# Designing a minibinder against a LytTR-type domain

The target is an HTH LytTR-type domain-containing protein from a Flavobacteriales bacterium.

Target sequence: MCDEAVFVRDGTQHVRVQVNDILYIEADDNSAHLHTTQRSYTVPRMLKDILDELPAGRLERVHRSYAVNLECVKAISDNGLHVGERWLPIGRHFKGQVMTKLRLL

Starting binder sequence: MPLTPSQLRMYRYGSRFLERMRAELAIFTEAERRLKALDRQLLAEARTPNQVFGLIMNFLDESNEEFRRRLRRLVKAARREFAHWQHHQ

All structures and outcomes here are computed predictions, untested by experiment.

1. The first mutant has tryptophan in place of the binder's Asp61, a helix 3 residue resting against target His63 and Arg64. It is predicted to bind far worse than the starting design, which remains the current lead. No reliable binding pose emerges. The large ring may not fit, or the negative charge near Arg64 may be missed.

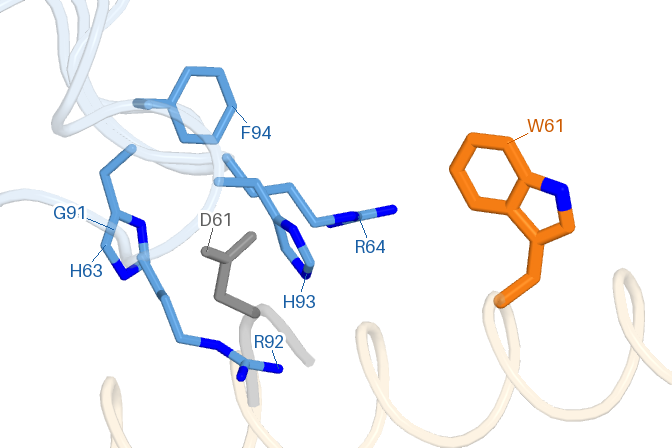
Tryptophan (orange) in place of Asp61 (gray), overlaid on the earlier pose, with target residues including His63, Arg64 and Arg92 in blue. Dashes in these pictures mark polar contacts in a single prediction; the discussion ignores those that don't recur across predictions.

2. Lysine goes in place of the binder's His87, which grazes target Glu85 from helix 4. The edit is predicted to strengthen binding, and this mutant becomes the current lead. Lys87 lightly brushes target Glu85 and Arg86. A positive charge near the glutamate may help, although no salt bridge appears.

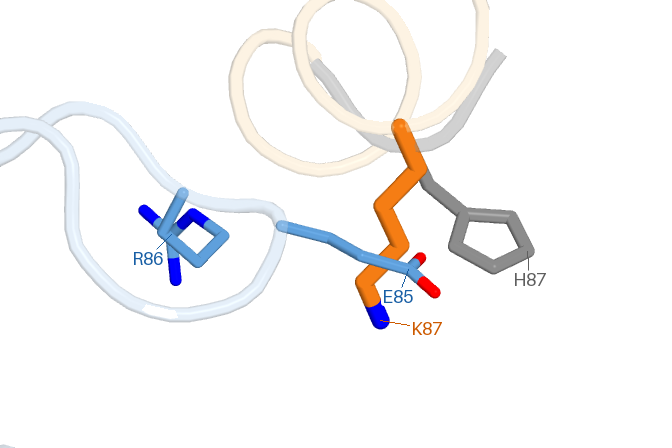
Lysine in place of His87, beside target Glu85 and Arg86.

3. Next comes arginine in place of the binder's Glu32, a helix 2 residue with no lasting contact with the target. This is predicted to destabilize the complex greatly, so the current lead stands. Arg32 does not engage the target either, and the contacts leave the loss unexplained.

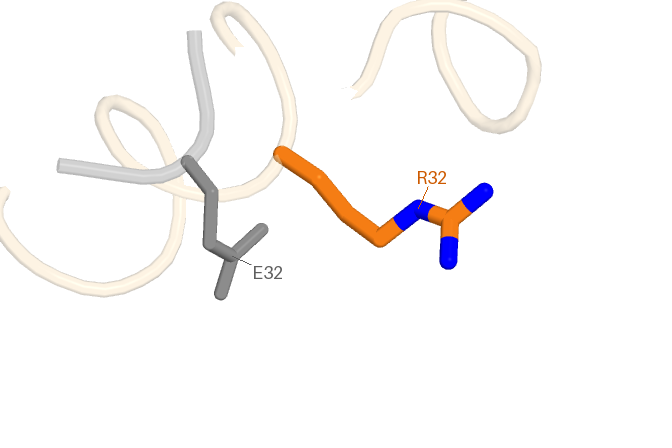
Arginine in place of Glu32, with no target residue near enough to draw.

4. This mutant has aspartate in place of Asn58 in helix 3 and isoleucine in place of Arg79 in helix 4. Asn58 hydrogen-bonds to the target's His63 and Ile90 backbone, and Arg79 to its Ser65 and Ala27 backbone. The pair is predicted to weaken binding sharply and is dropped. The binder has no well-defined pose. Both edits remove side-chain hydrogen-bond donors, so either could be responsible.

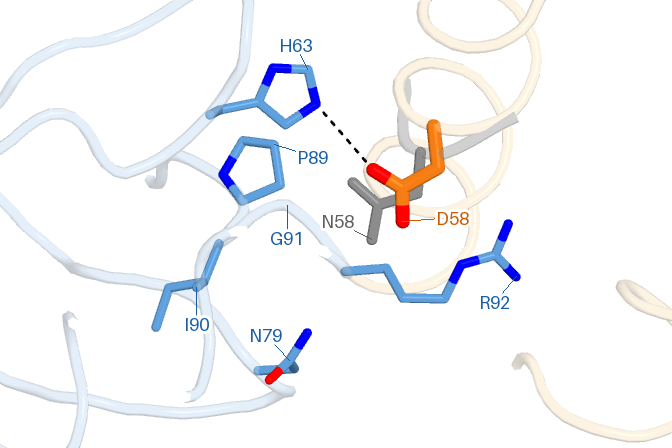
Aspartate in place of Asn58, near target His63, Ile90 and Arg92.

5. In helix 1, phenylalanine stands in place of the binder's Tyr11, which makes no consistent target contact. The mutant is predicted to bind much worse, and the current lead is kept. Although only a hydroxyl group is removed, the binder can no longer be placed with confidence. The contacts offer no reason why.

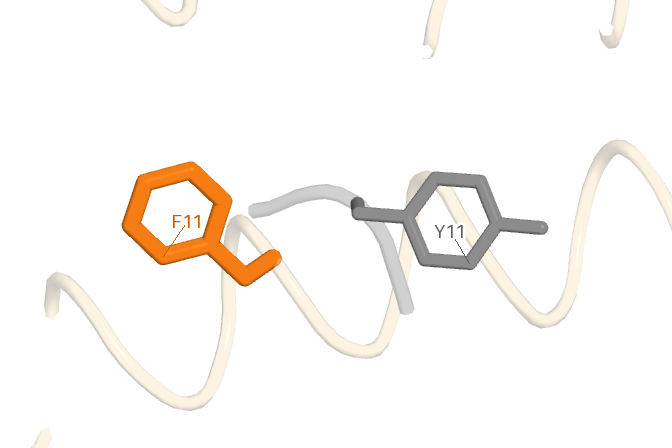
Phenylalanine in place of Tyr11, overlaid on the earlier pose, with no target residue nearby.

6. Here the binder carries phenylalanine in place of both Tyr11 and Tyr13 in helix 1, and arginine in place of Glu32 in helix 2. None of the old residues holds a target contact. Together the edits are predicted to stabilize the complex, and all three join Lys87 in the current lead. The new residues also stay off the target, so the effect is presumably indirect, perhaps through helix packing. Phe11 and Arg32 are each unfavorable alone, which shows that an edit's effect can depend on its company. Phe13 is not tested alone and cannot take sole credit.

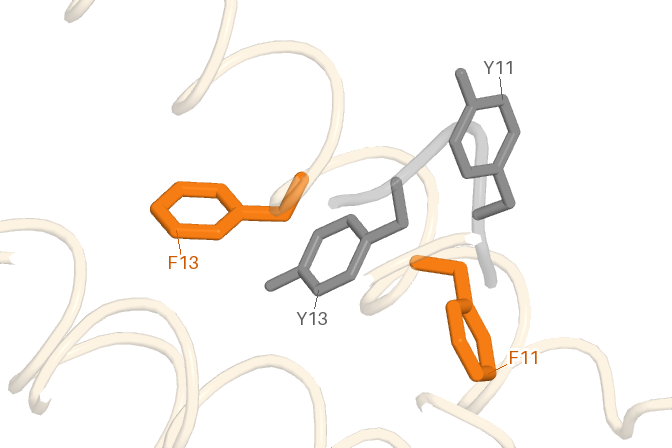
Phenylalanine in place of Tyr11 and Tyr13, with the old binder overlaid on the new pose and no target residue nearby.

7. Glutamate is put in place of the binder's Ser15, another helix 1 residue without a regular partner on the target. The edit is predicted to weaken binding greatly and is not kept. No dependable pose is found. A longer, charged side chain might disturb the binder's fold, but the contacts do not settle this.

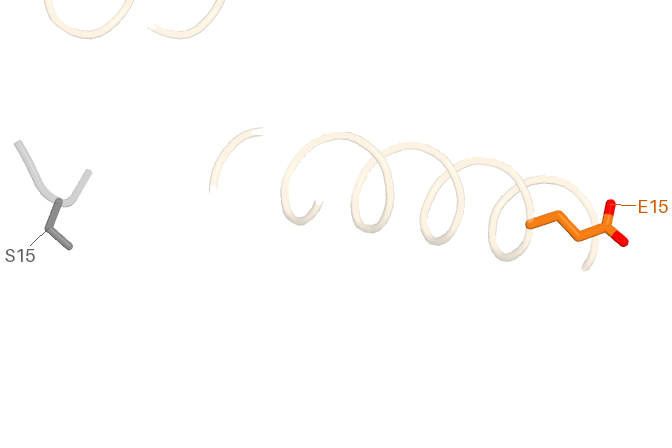
Glutamate in place of Ser15, overlaid on the earlier pose, with no target residue in range.

8. Three binder edits come together: leucine in place of Asn50 in helix 3, and aspartate in place of Arg68 and glutamine in place of Ala83 in helix 4. The old residues lie against target Trp87, Arg64 and Arg86, respectively. The mutant is predicted to bind far worse and is set aside. Its placement is uncertain. Aspartate looks like a natural partner for target Arg64, yet it does not rescue this combination, and no single edit can be blamed.

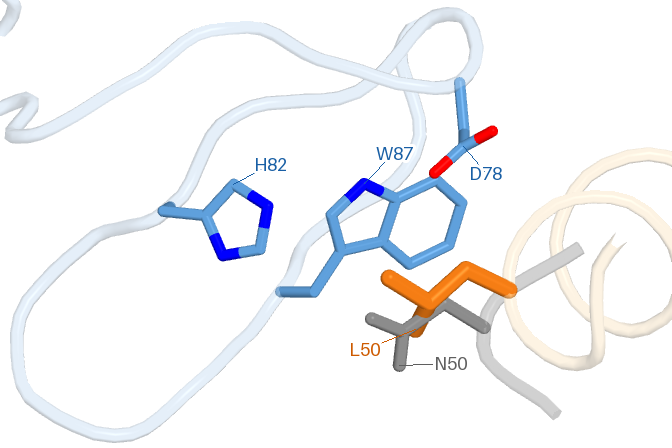
Leucine in place of Asn50, near target Asp78, His82 and Trp87.

9. The binder now takes alanine in place of Gly54 in helix 3, with isoleucine in place of Arg79 and histidine in place of Gln86 in helix 4. Gly54 skims target Trp87 and Pro89. In the current lead, Arg79 forms salt bridges with target Glu26 and Asp28 and bonds to the Ala27 backbone, while Gln86 hydrogen-bonds to the target's Arg86 and Trp87 backbone. The set is predicted to destabilize the complex severely and is discarded. There is no clear pose. Isoleucine cannot replace those salt bridges, though the other edits may also contribute.

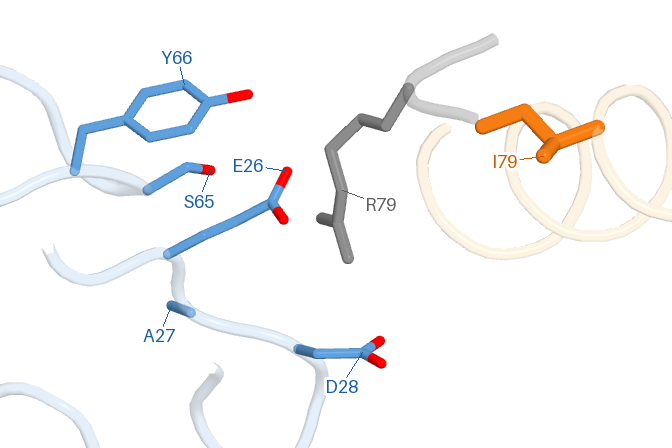
Isoleucine in place of Arg79, overlaid on the earlier pose, near target Glu26, Ala27 and Asp28.

10. Lysine appears in place of both Asp61 and Gln86 of the binder. Asp61 touches target His63 and Arg64, and Gln86 holds target Arg86 and Trp87. The mutant is predicted to bind much worse, leaving the current lead unchanged. It lacks a trustworthy pose. Each lysine would sit near a target arginine, so repulsion is plausible.

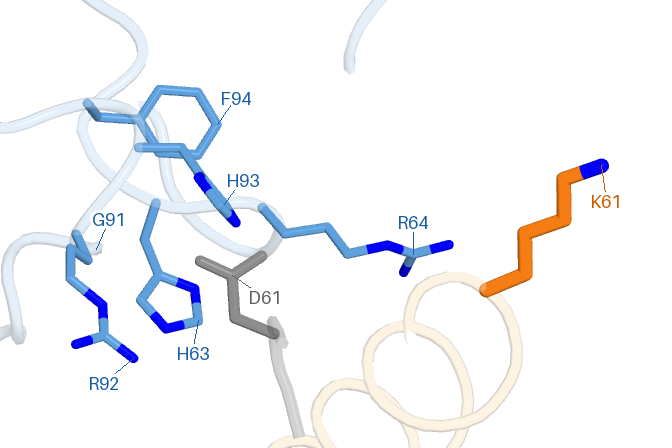
Lysine in place of Asp61, overlaid on the earlier pose, near target His63, Arg64 and Arg92.

11. This mutant pairs aspartate in place of Glu62 in helix 3 with proline in place of Leu74 in helix 4. Glu62 forms a salt bridge with target Arg92, whereas Leu74 has no persistent target contact. The pair is predicted to strengthen binding, and both edits enter the current lead. Asp62 keeps the bridge and adds a hydrogen bond to target His93. Pro74 stays off the target, and binder Arg79 loses its bridge to target Asp28. The shorter acid may suit this site, but proline, which usually bends or breaks helices, could also alter the fit. Their effects cannot be separated.

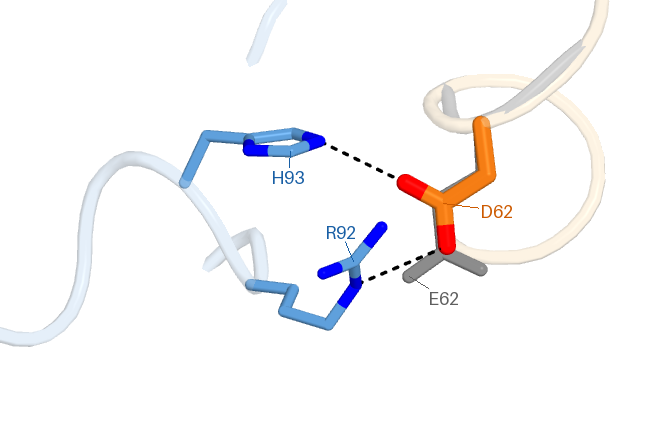
Aspartate in place of Glu62, beside target Arg92 and His93.

12. The binder receives histidine in place of Asn58 and glutamine in place of Arg68. Asn58 bonds to the target's His63 and Ile90 backbone, and Arg68 lies against the like-charged target Arg64. These edits are predicted to weaken binding substantially, and neither is retained. Gln68 hydrogen-bonds to Arg64, but His58 only grazes target His63 and Arg92. Losing the asparagine's bonds may outweigh the new one, although removing Arg68 could carry its own cost.

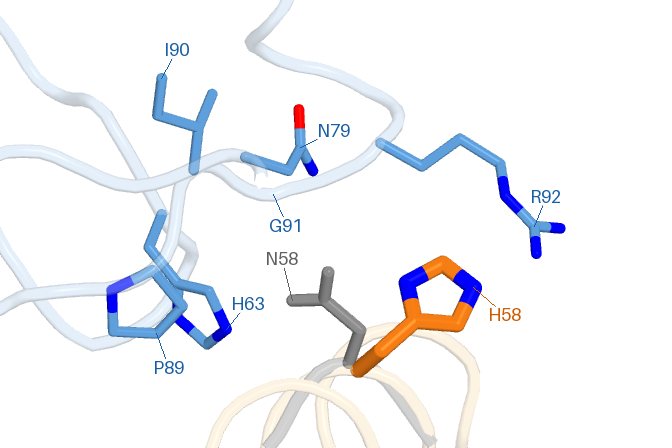
Histidine in place of Asn58, near target His63, Ile90 and Arg92.

13. Aspartate goes in place of the binder's Phe53 in helix 3, and tyrosine in place of both Arg72 and Gln86 in helix 4. Phe53 nestles against target Trp87 and Pro89, Arg72 forms a salt bridge with target Asp29, and Gln86 bonds to target Arg86 and Trp87. The combination is predicted to destabilize the complex greatly and is dropped. No convincing pose remains. Putting a charge on a nonpolar patch, removing a salt bridge and enlarging a hydrogen-bonding residue could each be costly.

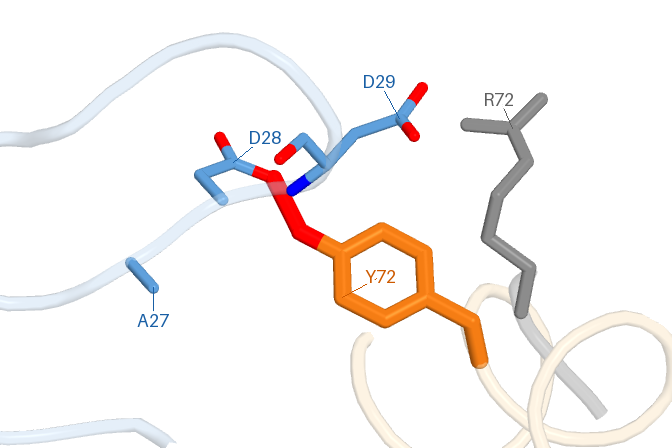
Tyrosine in place of Arg72, near target Ala27, Asp28 and Asp29.

14. Aspartate in place of the binder's Asn58 is now tested alone, changing the amide that bonds to the target's His63 and Ile90 backbone. The mutant is predicted to bind far worse, so Asn58 stays. Asp58 bonds to the backbone of target Arg92 instead. Binder Met57 loses its backbone bond to His63, binder Asp61 also leaves that histidine, and binder Phe53 leaves target Trp87. New contacts form from binder Thr48 and Asn50 to target Asp78, and from binder Phe82 to target Trp87. The amide, which can donate hydrogen bonds as a carboxylate cannot, probably helps position helix 3.

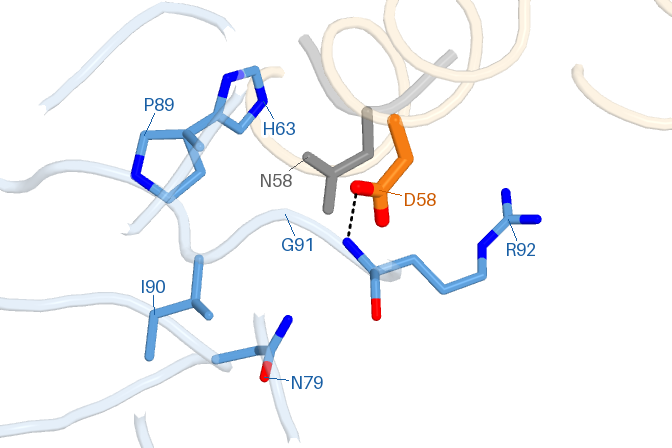
Aspartate in place of Asn58, with target His63, Pro89, Ile90 and Arg92.

15. The next mutant has isoleucine in place of Phe53 and tryptophan in place of Arg79. Phe53 leans on target Trp87 and Pro89, while Arg79 holds the target's Glu26 and Ala27 backbone. The pair is predicted to weaken binding sharply and is not carried forward. Trp79 hydrogen-bonds to target Glu26 and Tyr66 and lies against Tyr66, Arg86 and Pro89, and binder Thr48, Asn50 and Phe82 gain the same contacts as in the previous mutant. However, Ile53 has no firm contact, and binder Met57 loses target His63 and Pro89. The gains apparently cannot offset a loosened middle of helix 3.

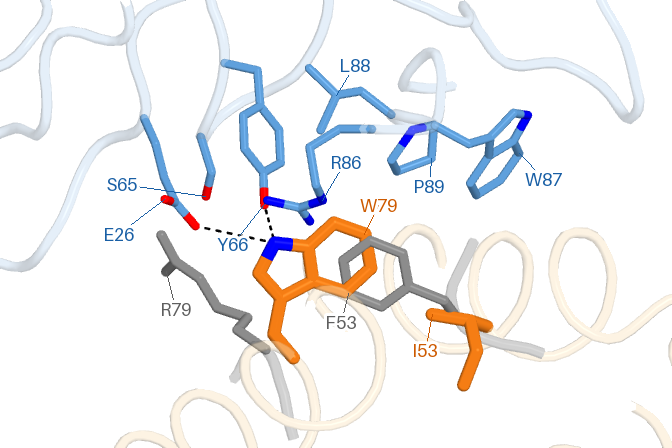
Tryptophan in place of Arg79 and isoleucine in place of Phe53, with target Glu26, Tyr66, Trp87 and Pro89.

16. A single edit puts aspartate in place of the binder's Arg68, which rests against target Arg64 despite their shared charge. It is predicted to destabilize the complex severely, and the current lead stands. No reliable pose results, which simple charge pairing does not explain. Perhaps the long arginine provides useful packing, or balances nearby binder acids such as Glu65.

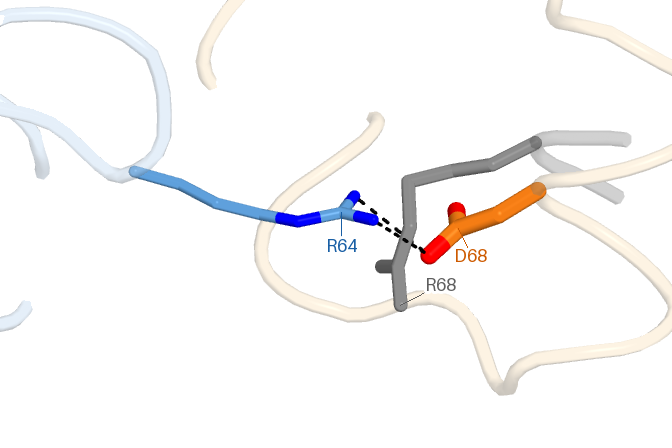
Aspartate in place of Arg68, beside target Arg64.

17. This mutant carries histidine in place of Asn50 and valine in place of Phe53 in helix 3, plus tyrosine in place of Glu65 in helix 4. Asn50 and Phe53 touch target Trp87, Phe53 also meets target Pro89, and Glu65 forms a salt bridge with target Arg64. It is predicted to bind much worse and is discarded. Its pose is unresolved. Valine offers less packing surface and tyrosine lacks the negative charge, but any of the three edits may contribute.

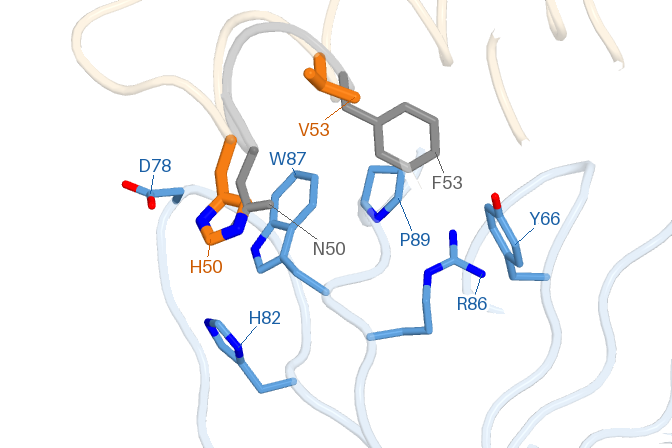
Histidine in place of Asn50 and valine in place of Phe53, near target Asp78, Trp87 and Pro89.

The best design overall is mutant 11, which is predicted to bind far better than the starting design. It carries Phe11, Phe13, Arg32, Asp62, Pro74 and Lys87.

Final binder sequence: MPLTPSQLRMFRFGSRFLERMRAELAIFTEARRRLKALDRQLLAEARTPNQVFGLIMNFLDDSNEEFRRRLRRPVKAARREFAHWQKHQ

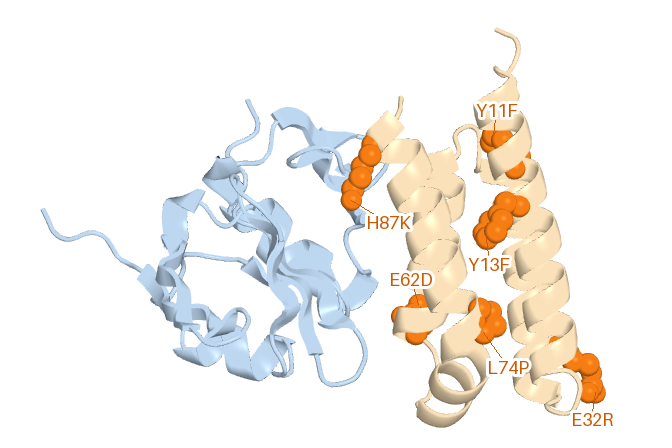
The final complex, with the target pale blue, the binder pale orange and side chains that differ from the start as orange spheres.

The predictions favor a binder that meets this target with helices 3 and 4. On helix 3, they favor large nonpolar side chains, Phe53 and Met57, over the target's Trp87, Pro89 and His63. They also favor an amide at binder position 58 for the target's His63 and Ile90 backbone, and short acids at 61 and 62 beside target His63, Arg92 and His93.

On helix 4, the favored side chains are long and polar. Binder Glu65 and Arg68 meet target Arg64, while binder Arg72, Lys76 and Arg79 face the target's acidic Glu26, Asp28 and Asp29. Binder Gln86 bonds to target Arg86 and Trp87, with binder Lys87 alongside. Single edits support the choices at 58, 61, 68 and 87; the others rest on modelled contacts or combined edits.

The predictions disfavor an acid at binder position 58 or 68, tryptophan at 61, and the tested combinations that remove Phe53, Arg79 or Gln86. They also argue against treating residues outside the interface as free to change, since edits there can shift predicted binding in either direction.